# Nanobody variants against the Sphingomonas sp. DAGKc domain-containing protein

The target is the DAGKc domain-containing protein from Sphingomonas sp.: MSKVQRVALLSNPQSAGSIAELPRIRAFCAEHPHVFHYEVEEAGQVGAAMRSIARIRPALLAINGGKTTVEAALTELARLSPVLPPVAVIADGKVDALRRLLERAA

The starting binder is a nanobody: DVQLVESGGGLVQPGGSLRLSCAASGDNINLDLMGWYRQAPGKQRELVATISQSGTAVYADSVKGRFTISRDNAKNTVYLQMNSLRPEDTAVYYCNALEVFIYGPSIEYWGQGTLVTVSS

In silico complex, binder last:
Amino acid sequence: MSKVQRVALLSNPQSAGSIAELPRIRAFCAEHPHVFHYEVEEAGQVGAAMRSIARIRPALLAINGGKTTVEAALTELARLSPVLPPVAVIADGKVDALRRLLERAA
Amino acid sequence: DVQLVESGGGLVQPGGSLRLSCAASGDNINLDLMGWYRQAPGKQRELVATISQSGTAVYADSVKGRFTISRDNAKNTVYLQMNSLRPEDTAVYYCNALEVFIYGPSIEYWGQGTLVTVSS
């Protein structure tokens, strides 16, 4: 029997385009229950989000955000877990990028 | 392809110091996180320290105040200065690096390890 691997998605969209795409990301995640979507409004909230993400022990961490969000997430994840999952950035917060990422990781 | 080459391990007395180095080789590499893990006989591998490209460091509680991690981004090299060494620090130390990509999962790289022995 196949195991469904948990995926964590952290969203901190900063551009107008990635913000506009967020409803499509949300709809995608609602149709894919193995994807656990965590939204923050600024980089300062990344630590709390990462504490929640670490508890689910995801097989993949996807990041919808910029360089600062990526660094904050990696730093906090290293504090919380001795083994880091694979990490990927979703280009421009696009739902198609998320879909392709999940297909490649499967 | 990226190779990590560690150096600096050895035998040292309690209270002594060692400095580990790890150089990453490869073309056009961007290592988002570099760090050190260690594994003592009969124990699980554990984090020692990591450092981001911007220089933000994370340390295991057992080494805070004694070990310092640093990196030289131009040389893709990470260093671990280990001071006030204790017998409990005896382990094989592994260099680790993470390269994060757009549209694909990150790649994690590991060195072959360097032995640090702290003994009277």

All structures and effects here are computed from models and interface scores; none is measured by experiment. Residues are numbered sequentially along each chain.

1. The first variant is S54N, in CDR2 of the starting nanobody, which serves as the reference. Ser54 makes two hydrogen bonds to target Glu71, on a helix: one from its backbone and one from its side chain. With the swap, the variant is expected to be a weaker binder. Asn54 still rests against Glu71, but neither hydrogen bond remains. The larger amide side chain probably disturbs a close fit that suits serine.

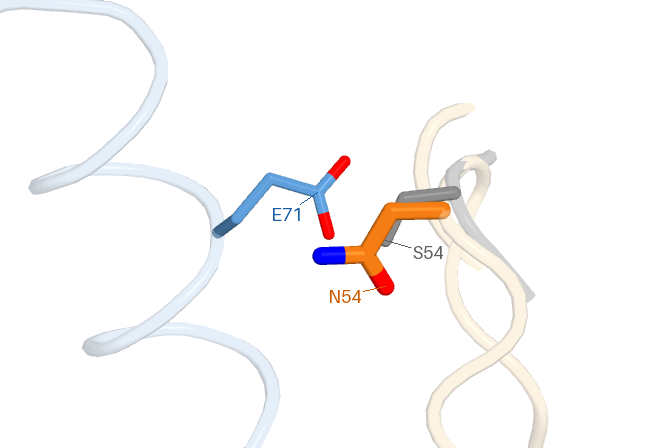
S54N in close-up, with the old side chain gray, the new one orange and target residue Glu71 blue. Dashes in these pictures mark polar contacts in a single prediction; the discussion ignores those that don't recur across predictions.

2. I102T changes a CDR3 residue. Ile102 sits against target Ala91, in a loop. By the model, the variant is more likely to bind than the reference, and it becomes the new reference. Thr102 now lies against target Val89, on a strand, instead of Ala91. A smaller side chain may simply fit better here, though one contact traded for another does not prove it.

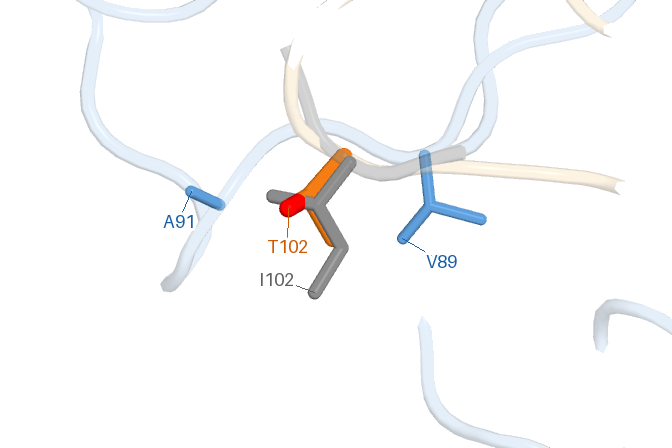
I102T in close-up, with target residues Val89 and Ala91.

3. I29L + V58D pairs a CDR1 swap with a CDR2 swap. Ile29 has no lasting contact with the target, while Val58 lies against target Thr75 and Arg79 on a helix. Predicted affinity is much lower for the pair, and the reference stays. The model does not settle on a reliable placement for this variant, so its new contacts cannot be read. Nor can the loss be assigned to either swap.

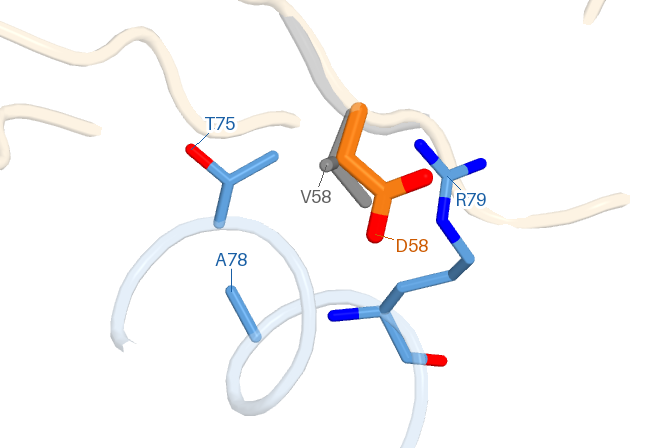
V58D in close-up, the variant laid onto the earlier design's pose, with target residues Thr75, Ala78 and Arg79.

4. P105A is a single swap in CDR3. Pro105 rests against target Ala105, near the end of the target chain. The variant is expected to be a far weaker binder, so the reference is kept. Ala105 of the binder makes only slight contact with target Val87, Ala88 and Leu101. Nearby, the binder's Val100 loses its contact with target Ala88, and Tyr103 loses its backbone hydrogen bond to target Arg104. Proline is stiffer than alanine, so the loop may hold its shape less well without it.

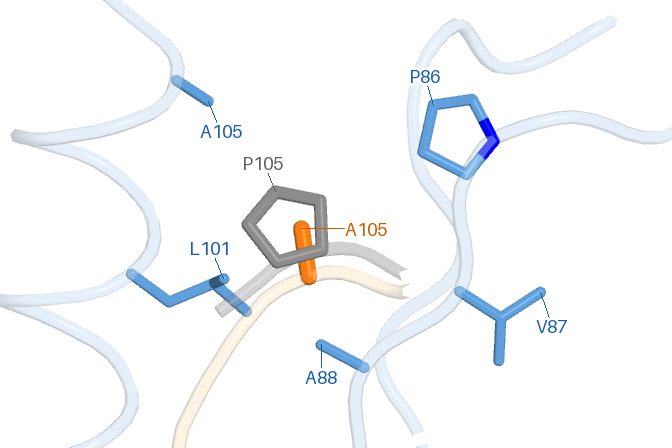
P105A in close-up, with target residues Pro86, Val87, Ala88, Leu101 and Ala105.

5. F101W + Y103W puts two tryptophans into CDR3. Phe101 is held by a backbone-to-backbone hydrogen bond with target Val89, and Tyr103 by a backbone hydrogen bond to target Arg104. By the model, this variant is less likely to bind, and the reference does not change. Both hydrogen bonds survive, but the binder's Val100 no longer touches target Ala88. The bulk of the two indole rings may strain the loop; which one matters more is not shown.

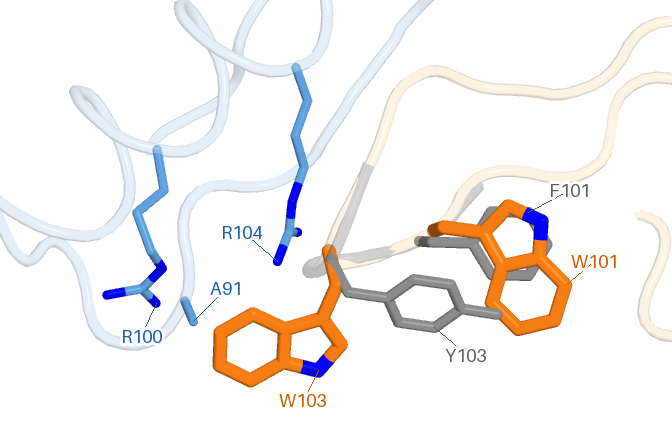
F101W and Y103W in close-up, with target residues Ala91, Arg100 and Arg104.

6. S106T adds one methyl group to a CDR3 serine. Ser106 lies against target Val87, on a strand, and bonds to it twice: backbone to backbone, and from its side chain to the Val87 backbone. Predicted affinity drops sharply, and the reference remains in place. No dependable placement emerges for the variant, so there are no new contacts to describe. Threonine keeps the hydroxyl, which makes the extra bulk the likelier problem.

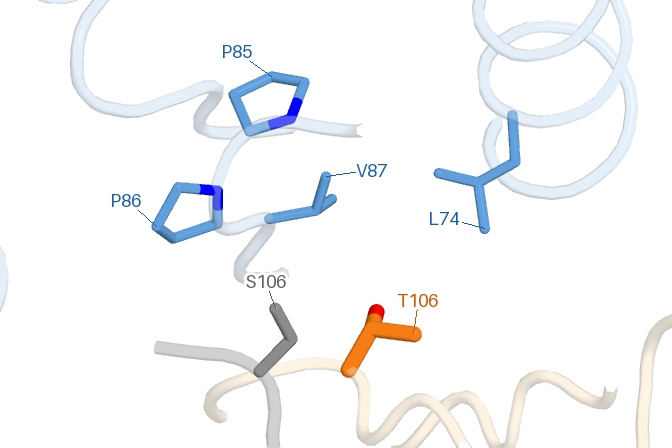
S106T in close-up, with target residues Leu74, Pro85, Pro86 and Val87.

7. V100A + S106T keeps the same threonine and shortens a neighboring CDR3 residue. In the reference, Val100 rests against target Val87 and Ala88, and Ser106 makes its paired hydrogen bonds with Val87. The double variant is expected to be a much weaker binder, leaving the reference as it was. Again the model gives no trustworthy placement. Since S106T alone gives a similarly large loss, the smaller alanine at 100 at least does not rescue it; its own effect stays unknown.

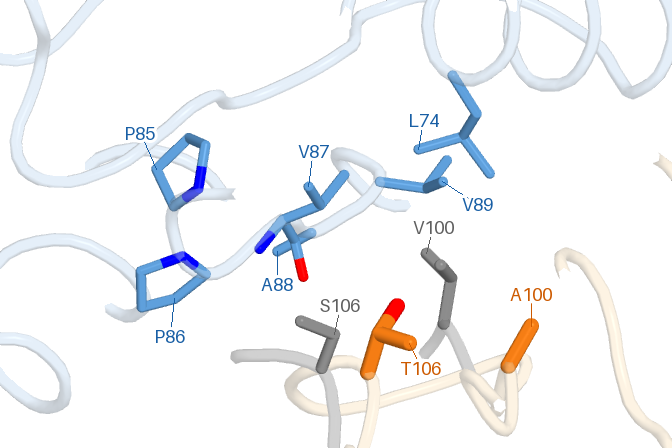
V100A and S106T in close-up, the variant laid onto the earlier design's pose, with target residues Leu74, Pro85, Pro86, Val87, Ala88 and Val89.

8. S52T + Y103D joins a CDR2 swap to a CDR3 swap. Ser52 sits against target Glu71, and Tyr103 makes a backbone hydrogen bond to target Arg104. The pair is more likely to bind, by the model, and becomes the reference. Thr52 adds a hydrogen bond to Glu71. Asp103 keeps the backbone bond to Arg104 and gains a backbone-to-backbone one with target Val89, while the binder's Gln53 gains a backbone hydrogen bond to Glu71. Asp103's negative charge may also suit the neighborhood of Arg104, but the two swaps are not separated.

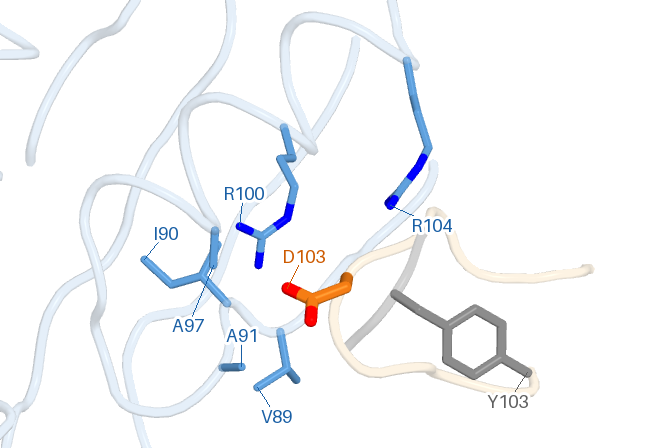
Y103D in close-up, with target residues Val89, Ile90, Ala91, Ala97, Arg100 and Arg104.

9. T52L + S106I places larger greasy side chains in CDR2 and CDR3. Thr52 hydrogen-bonds to target Glu71 and rests against it; Ser106 has its two hydrogen bonds with target Val87. Predicted affinity is far lower, so the reference stands. Leu52 still touches Glu71, and Ile106 reaches target Leu74, Val87 and Val89 while keeping the backbone bond. Yet the whole binder moves: Gln53 and Ser54 lose their hydrogen bonds to Glu71, and Asp103 ends up near target Asp92, a like charge. The added bulk probably forces the move, though the pair does not say which residue does it.

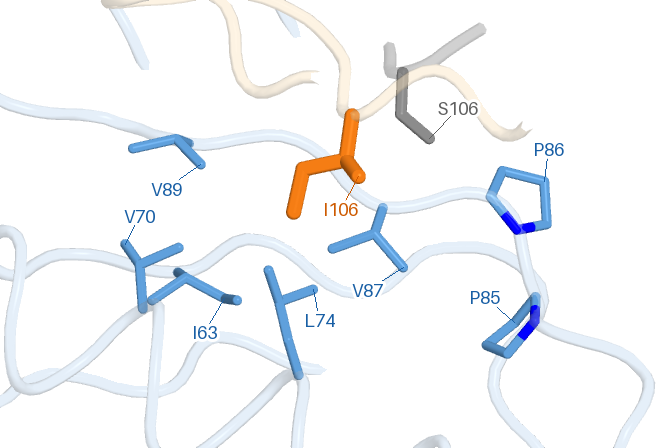
S106I in close-up, with target residues Ile63, Val70, Leu74, Pro85, Pro86, Val87 and Val89.

10. T52Y tests a large aromatic residue at the same CDR2 position, where Thr52 hydrogen-bonds to target Glu71 and rests against it. The variant is expected to be a far weaker binder than the reference, which is retained. Tyr52 still lies against Glu71 but makes no hydrogen bond to it, and the backbone hydrogen bonds from the binder's Gln53 and Ser54 to Glu71 are gone too. Tyrosine's size likely pushes this stretch of CDR2 away from the helix.

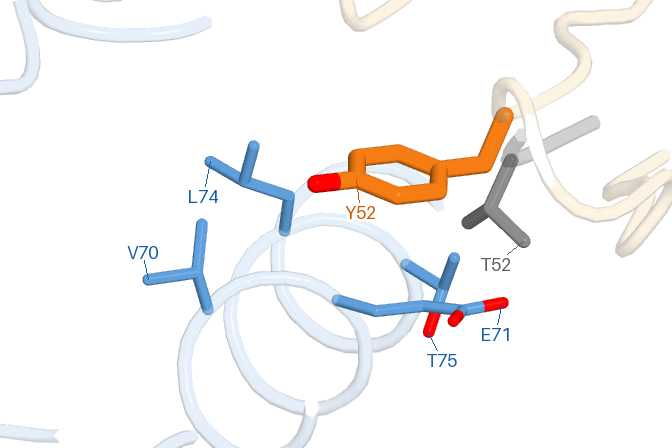
T52Y in close-up, with target residues Val70, Glu71, Leu74 and Thr75.

11. F101V trims an aromatic CDR3 residue whose recorded tie to the target is a backbone-to-backbone hydrogen bond with Val89. Predicted affinity is about the same, and the reference is not replaced. Val101 keeps that bond. Around it, small contacts are exchanged: the binder's Leu47 and Val58 now touch target Ala78 and Gln53 touches target Lys67, while Leu98 leaves target Leu74. The side chain at 101 seems to matter little, since the backbone makes the contact.

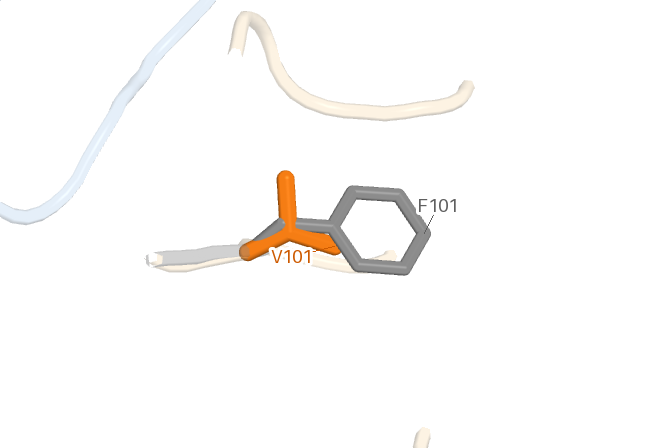
F101V in close-up, where no target residue is close enough to be drawn.

12. S54P + F101W changes CDR2 and CDR3 together. Ser54 holds target Glu71 through backbone and side-chain hydrogen bonds; Phe101 has its backbone bond with target Val89. By the model, this variant is much less likely to bind, and the reference holds. Trp101 keeps the Val89 bond, but Pro54 only rests against Glu71. The binder's Gln53 also loses its backbone bond to Glu71, Leu33 its contact with target Leu74, and Val58 its contact with target Thr75. Proline has no hydroxyl to replace serine's, a plausible part of the loss, though Trp101 may contribute.

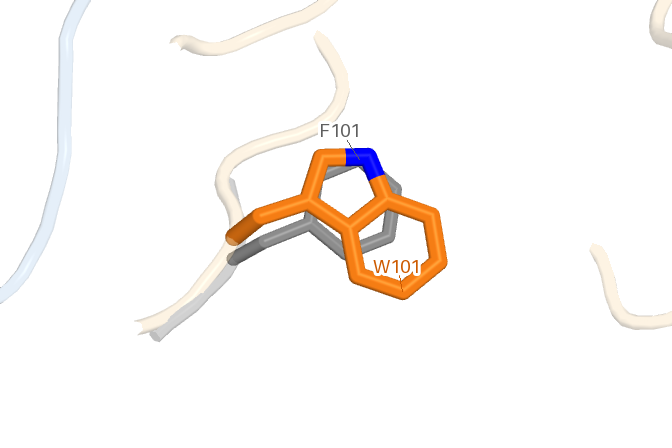
F101W in close-up, where no target residue is close enough to be drawn.

13. D32L + D103L removes two negative charges, one in CDR1 and one in CDR3. Asp32 only grazes target Leu74, while Asp103 has backbone hydrogen bonds with target Val89 and Arg104. The variant is expected to be a weaker binder, and the reference carries on. Leu32 gains contacts with target Lys67, Val70, Glu71 and Leu74, but Leu103 keeps only the Arg104 bond, and the binder's Val100 leaves target Val87. Losing a negative charge near Arg104 may outweigh the new greasy contacts; the pair leaves this open.

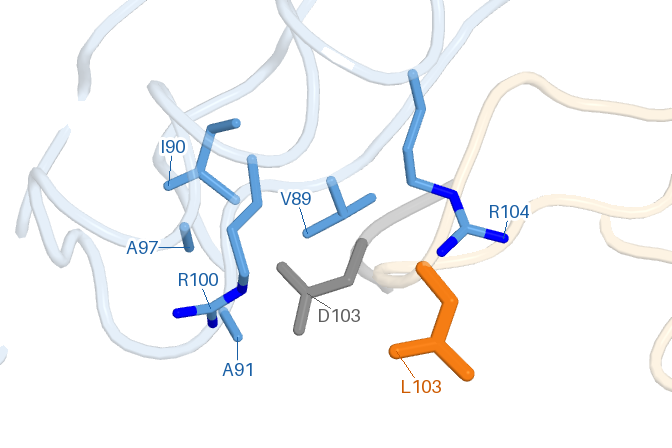
D103L in close-up, with target residues Val89, Ile90, Ala91, Ala97, Arg100 and Arg104.

14. S54M puts a long, flexible side chain where Ser54 makes its backbone and side-chain hydrogen bonds to target Glu71. There is little change in predicted affinity, so the reference stays. Met54 keeps the backbone bond to Glu71 and lies against both Glu71 and target Lys67, while the binder's Leu98 loses touch with target Leu74. The added contact area may make up for the lost side-chain bond.

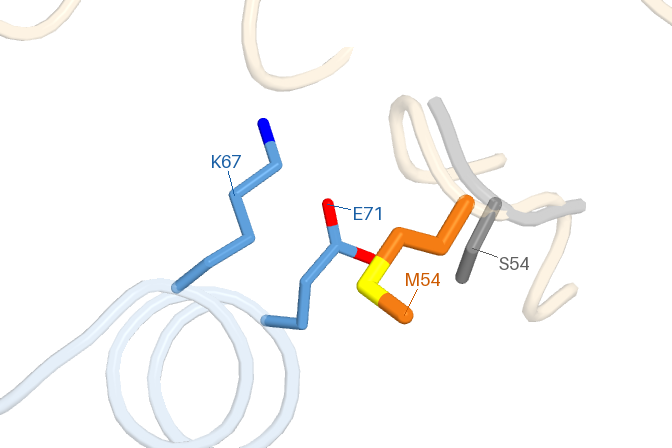
S54M in close-up, with target residues Lys67 and Glu71.

15. S54Y + P105A pairs an aromatic swap in CDR2 with a proline loss in CDR3. Ser54 is hydrogen-bonded to target Glu71, and Pro105 lies only lightly against target Pro86, Val87, Ala88 and Leu101. Predicted affinity is far lower, and the reference is unchanged. The binder now sits differently on the target: Tyr54 has no lasting contact, and the binder's Ala105 rests against Leu101. P105A alone is also costly in an earlier background, so it may account for much of this, but Tyr54's share is unknown.

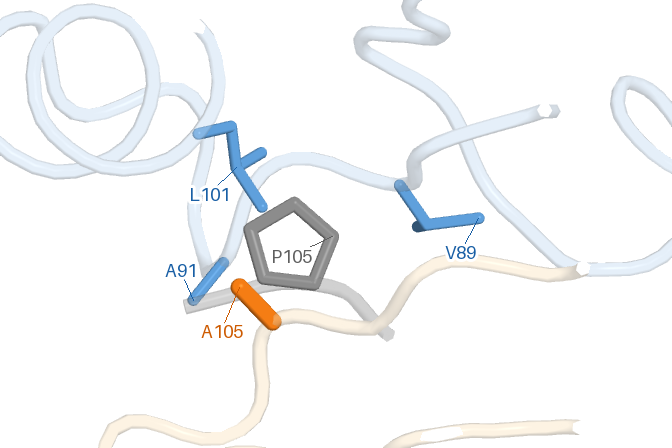
P105A in close-up, the old binder laid onto the new pose, with target residues Val89, Ala91 and Leu101.

16. T52V + V58D makes two swaps in CDR2. Thr52 hydrogen-bonds to target Glu71 and rests against it, and Val58 lies against target Thr75 and Arg79. The variant is expected to be a stronger binder, and it becomes the reference. Val52 still touches Glu71 without the hydrogen bond. Asp58 stays against Thr75 and forms a salt bridge with Arg79. Elsewhere, the binder's Leu47 meets target Ala78 and Glu108 meets target Leu84, while Leu98 leaves target Leu74. The new pairing of opposite charges is the likeliest gain, though the swaps come together.

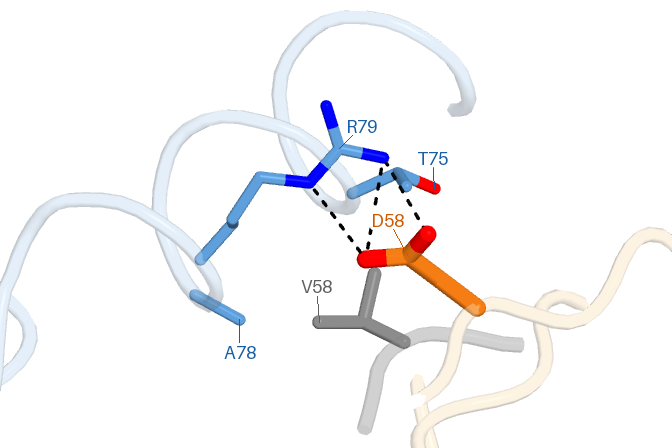
V58D in close-up, with target residues Thr75, Ala78 and Arg79.

17. L33Y + Q53S spans CDR1 and CDR2. Leu33 lies against target Leu74; Gln53 hydrogen-bonds to target Lys67 with its side chain and to Glu71 with its backbone. By the model, the variant is less likely to bind, and the reference is kept. Tyr33 reaches target Leu74, Ala78 and Leu84, and Ser53 hydrogen-bonds to both Lys67 and Glu71. However, the binder's Val100 loses target Leu74 and Val87, and Glu108 loses Leu84. The larger tyrosine may crowd out these CDR3 contacts, but the effect of Ser53 is not isolated.

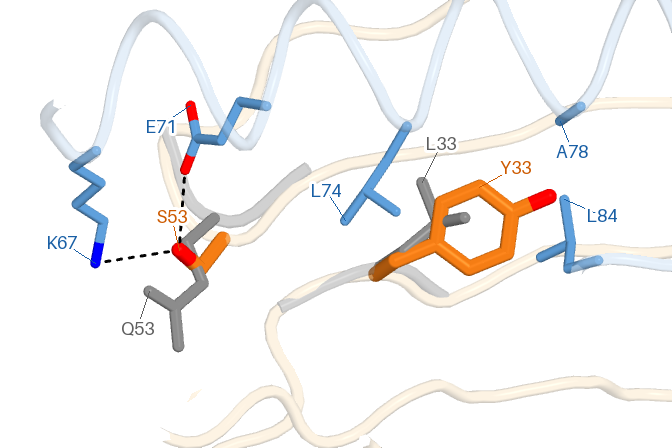
L33Y and Q53S in close-up, with target residues Lys67, Glu71, Leu74, Ala78 and Leu84.

18. T102V + G104Q alters two CDR3 positions. Thr102 rests against target Val89, and Gly104 just brushes target Val87, Ala88, Leu101 and Arg104. Predicted affinity is nearly level with the reference, which is not replaced. Val102 touches both Val89 and target Ala91, Gln104 makes the same faint contacts as glycine, and the binder's Asp103 adds a side-chain hydrogen bond to the Ala91 backbone. Valine and threonine are close in size, which may be why so little changes.

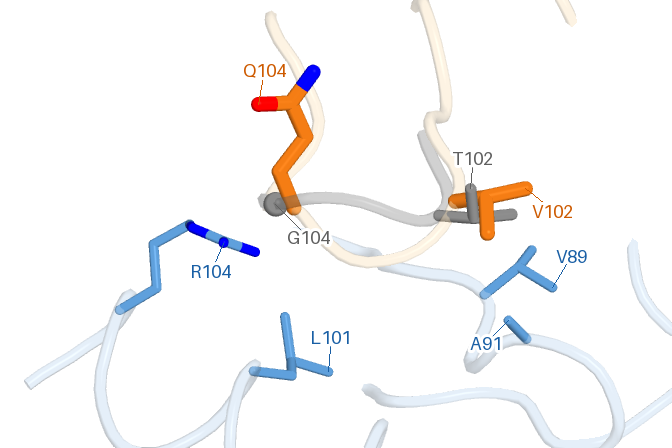
T102V and G104Q in close-up, with target residues Val89, Ala91, Leu101 and Arg104.

The overall best design is the T52V + V58D variant. It differs from the starting nanobody by S52V, V58D, I102T and Y103D, and is expected to be a far stronger binder than that start: DVQLVESGGGLVQPGGSLRLSCAASGDNINLDLMGWYRQAPGKQRELVATIVQSGTADYADSVKGRFTISRDNAKNTVYLQMNSLRPEDTAVYYCNALEVFTDGPSIEYWGQGTLVTVSS

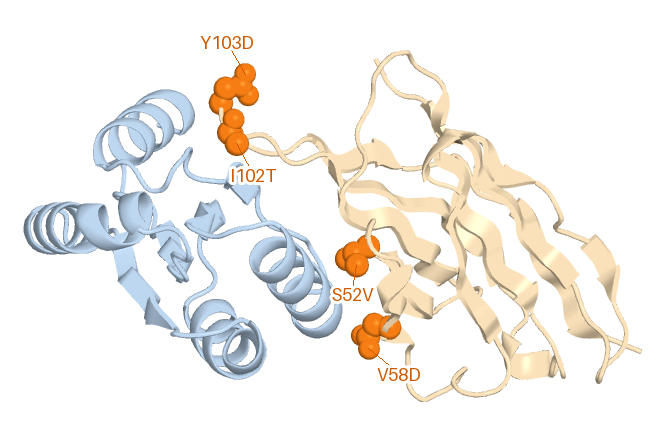
The whole final complex, with the target pale blue, the binder pale orange and the side chains that differ from the start shown as orange spheres.

**What this target wants from a binder**

The predictions favor a CDR3 that lies along the target's Val87–Val89 strand and a CDR2 that grips the helix carrying Lys67, Glu71, Thr75 and Arg79.

In CDR3, they favor serine at 106: threonine alone is far worse, and isoleucine fares no better in a pair. Proline at 105 also looks important, as both variants with alanine there fall far behind. Position 101 works through its backbone, so valine serves as well as phenylalanine, while tryptophan appears only in losing pairs. At 102, threonine is preferred to isoleucine, and valine looks equivalent. Aspartate at 103, near Arg104, is favored over leucine or tyrosine, but only on evidence from paired swaps.

In CDR2, position 54 should keep its backbone hydrogen bond to Glu71. Serine and methionine manage this, asparagine does not, and proline and tyrosine appear only in poor pairs. Position 52 wants a small side chain such as valine or threonine; tyrosine is too much. Aspartate at 58 can pair with Arg79, but it helps alongside T52V and not in the earlier pairing with I29L, so its value may depend on its surroundings. Leu33 and Gln53 are best left alone, since changing both together is predicted to weaken binding.

What to avoid, then, is bulk at 52 and 106, a loosened loop at 105, and any swap that costs the hydrogen bonds to Glu71 without giving contact back.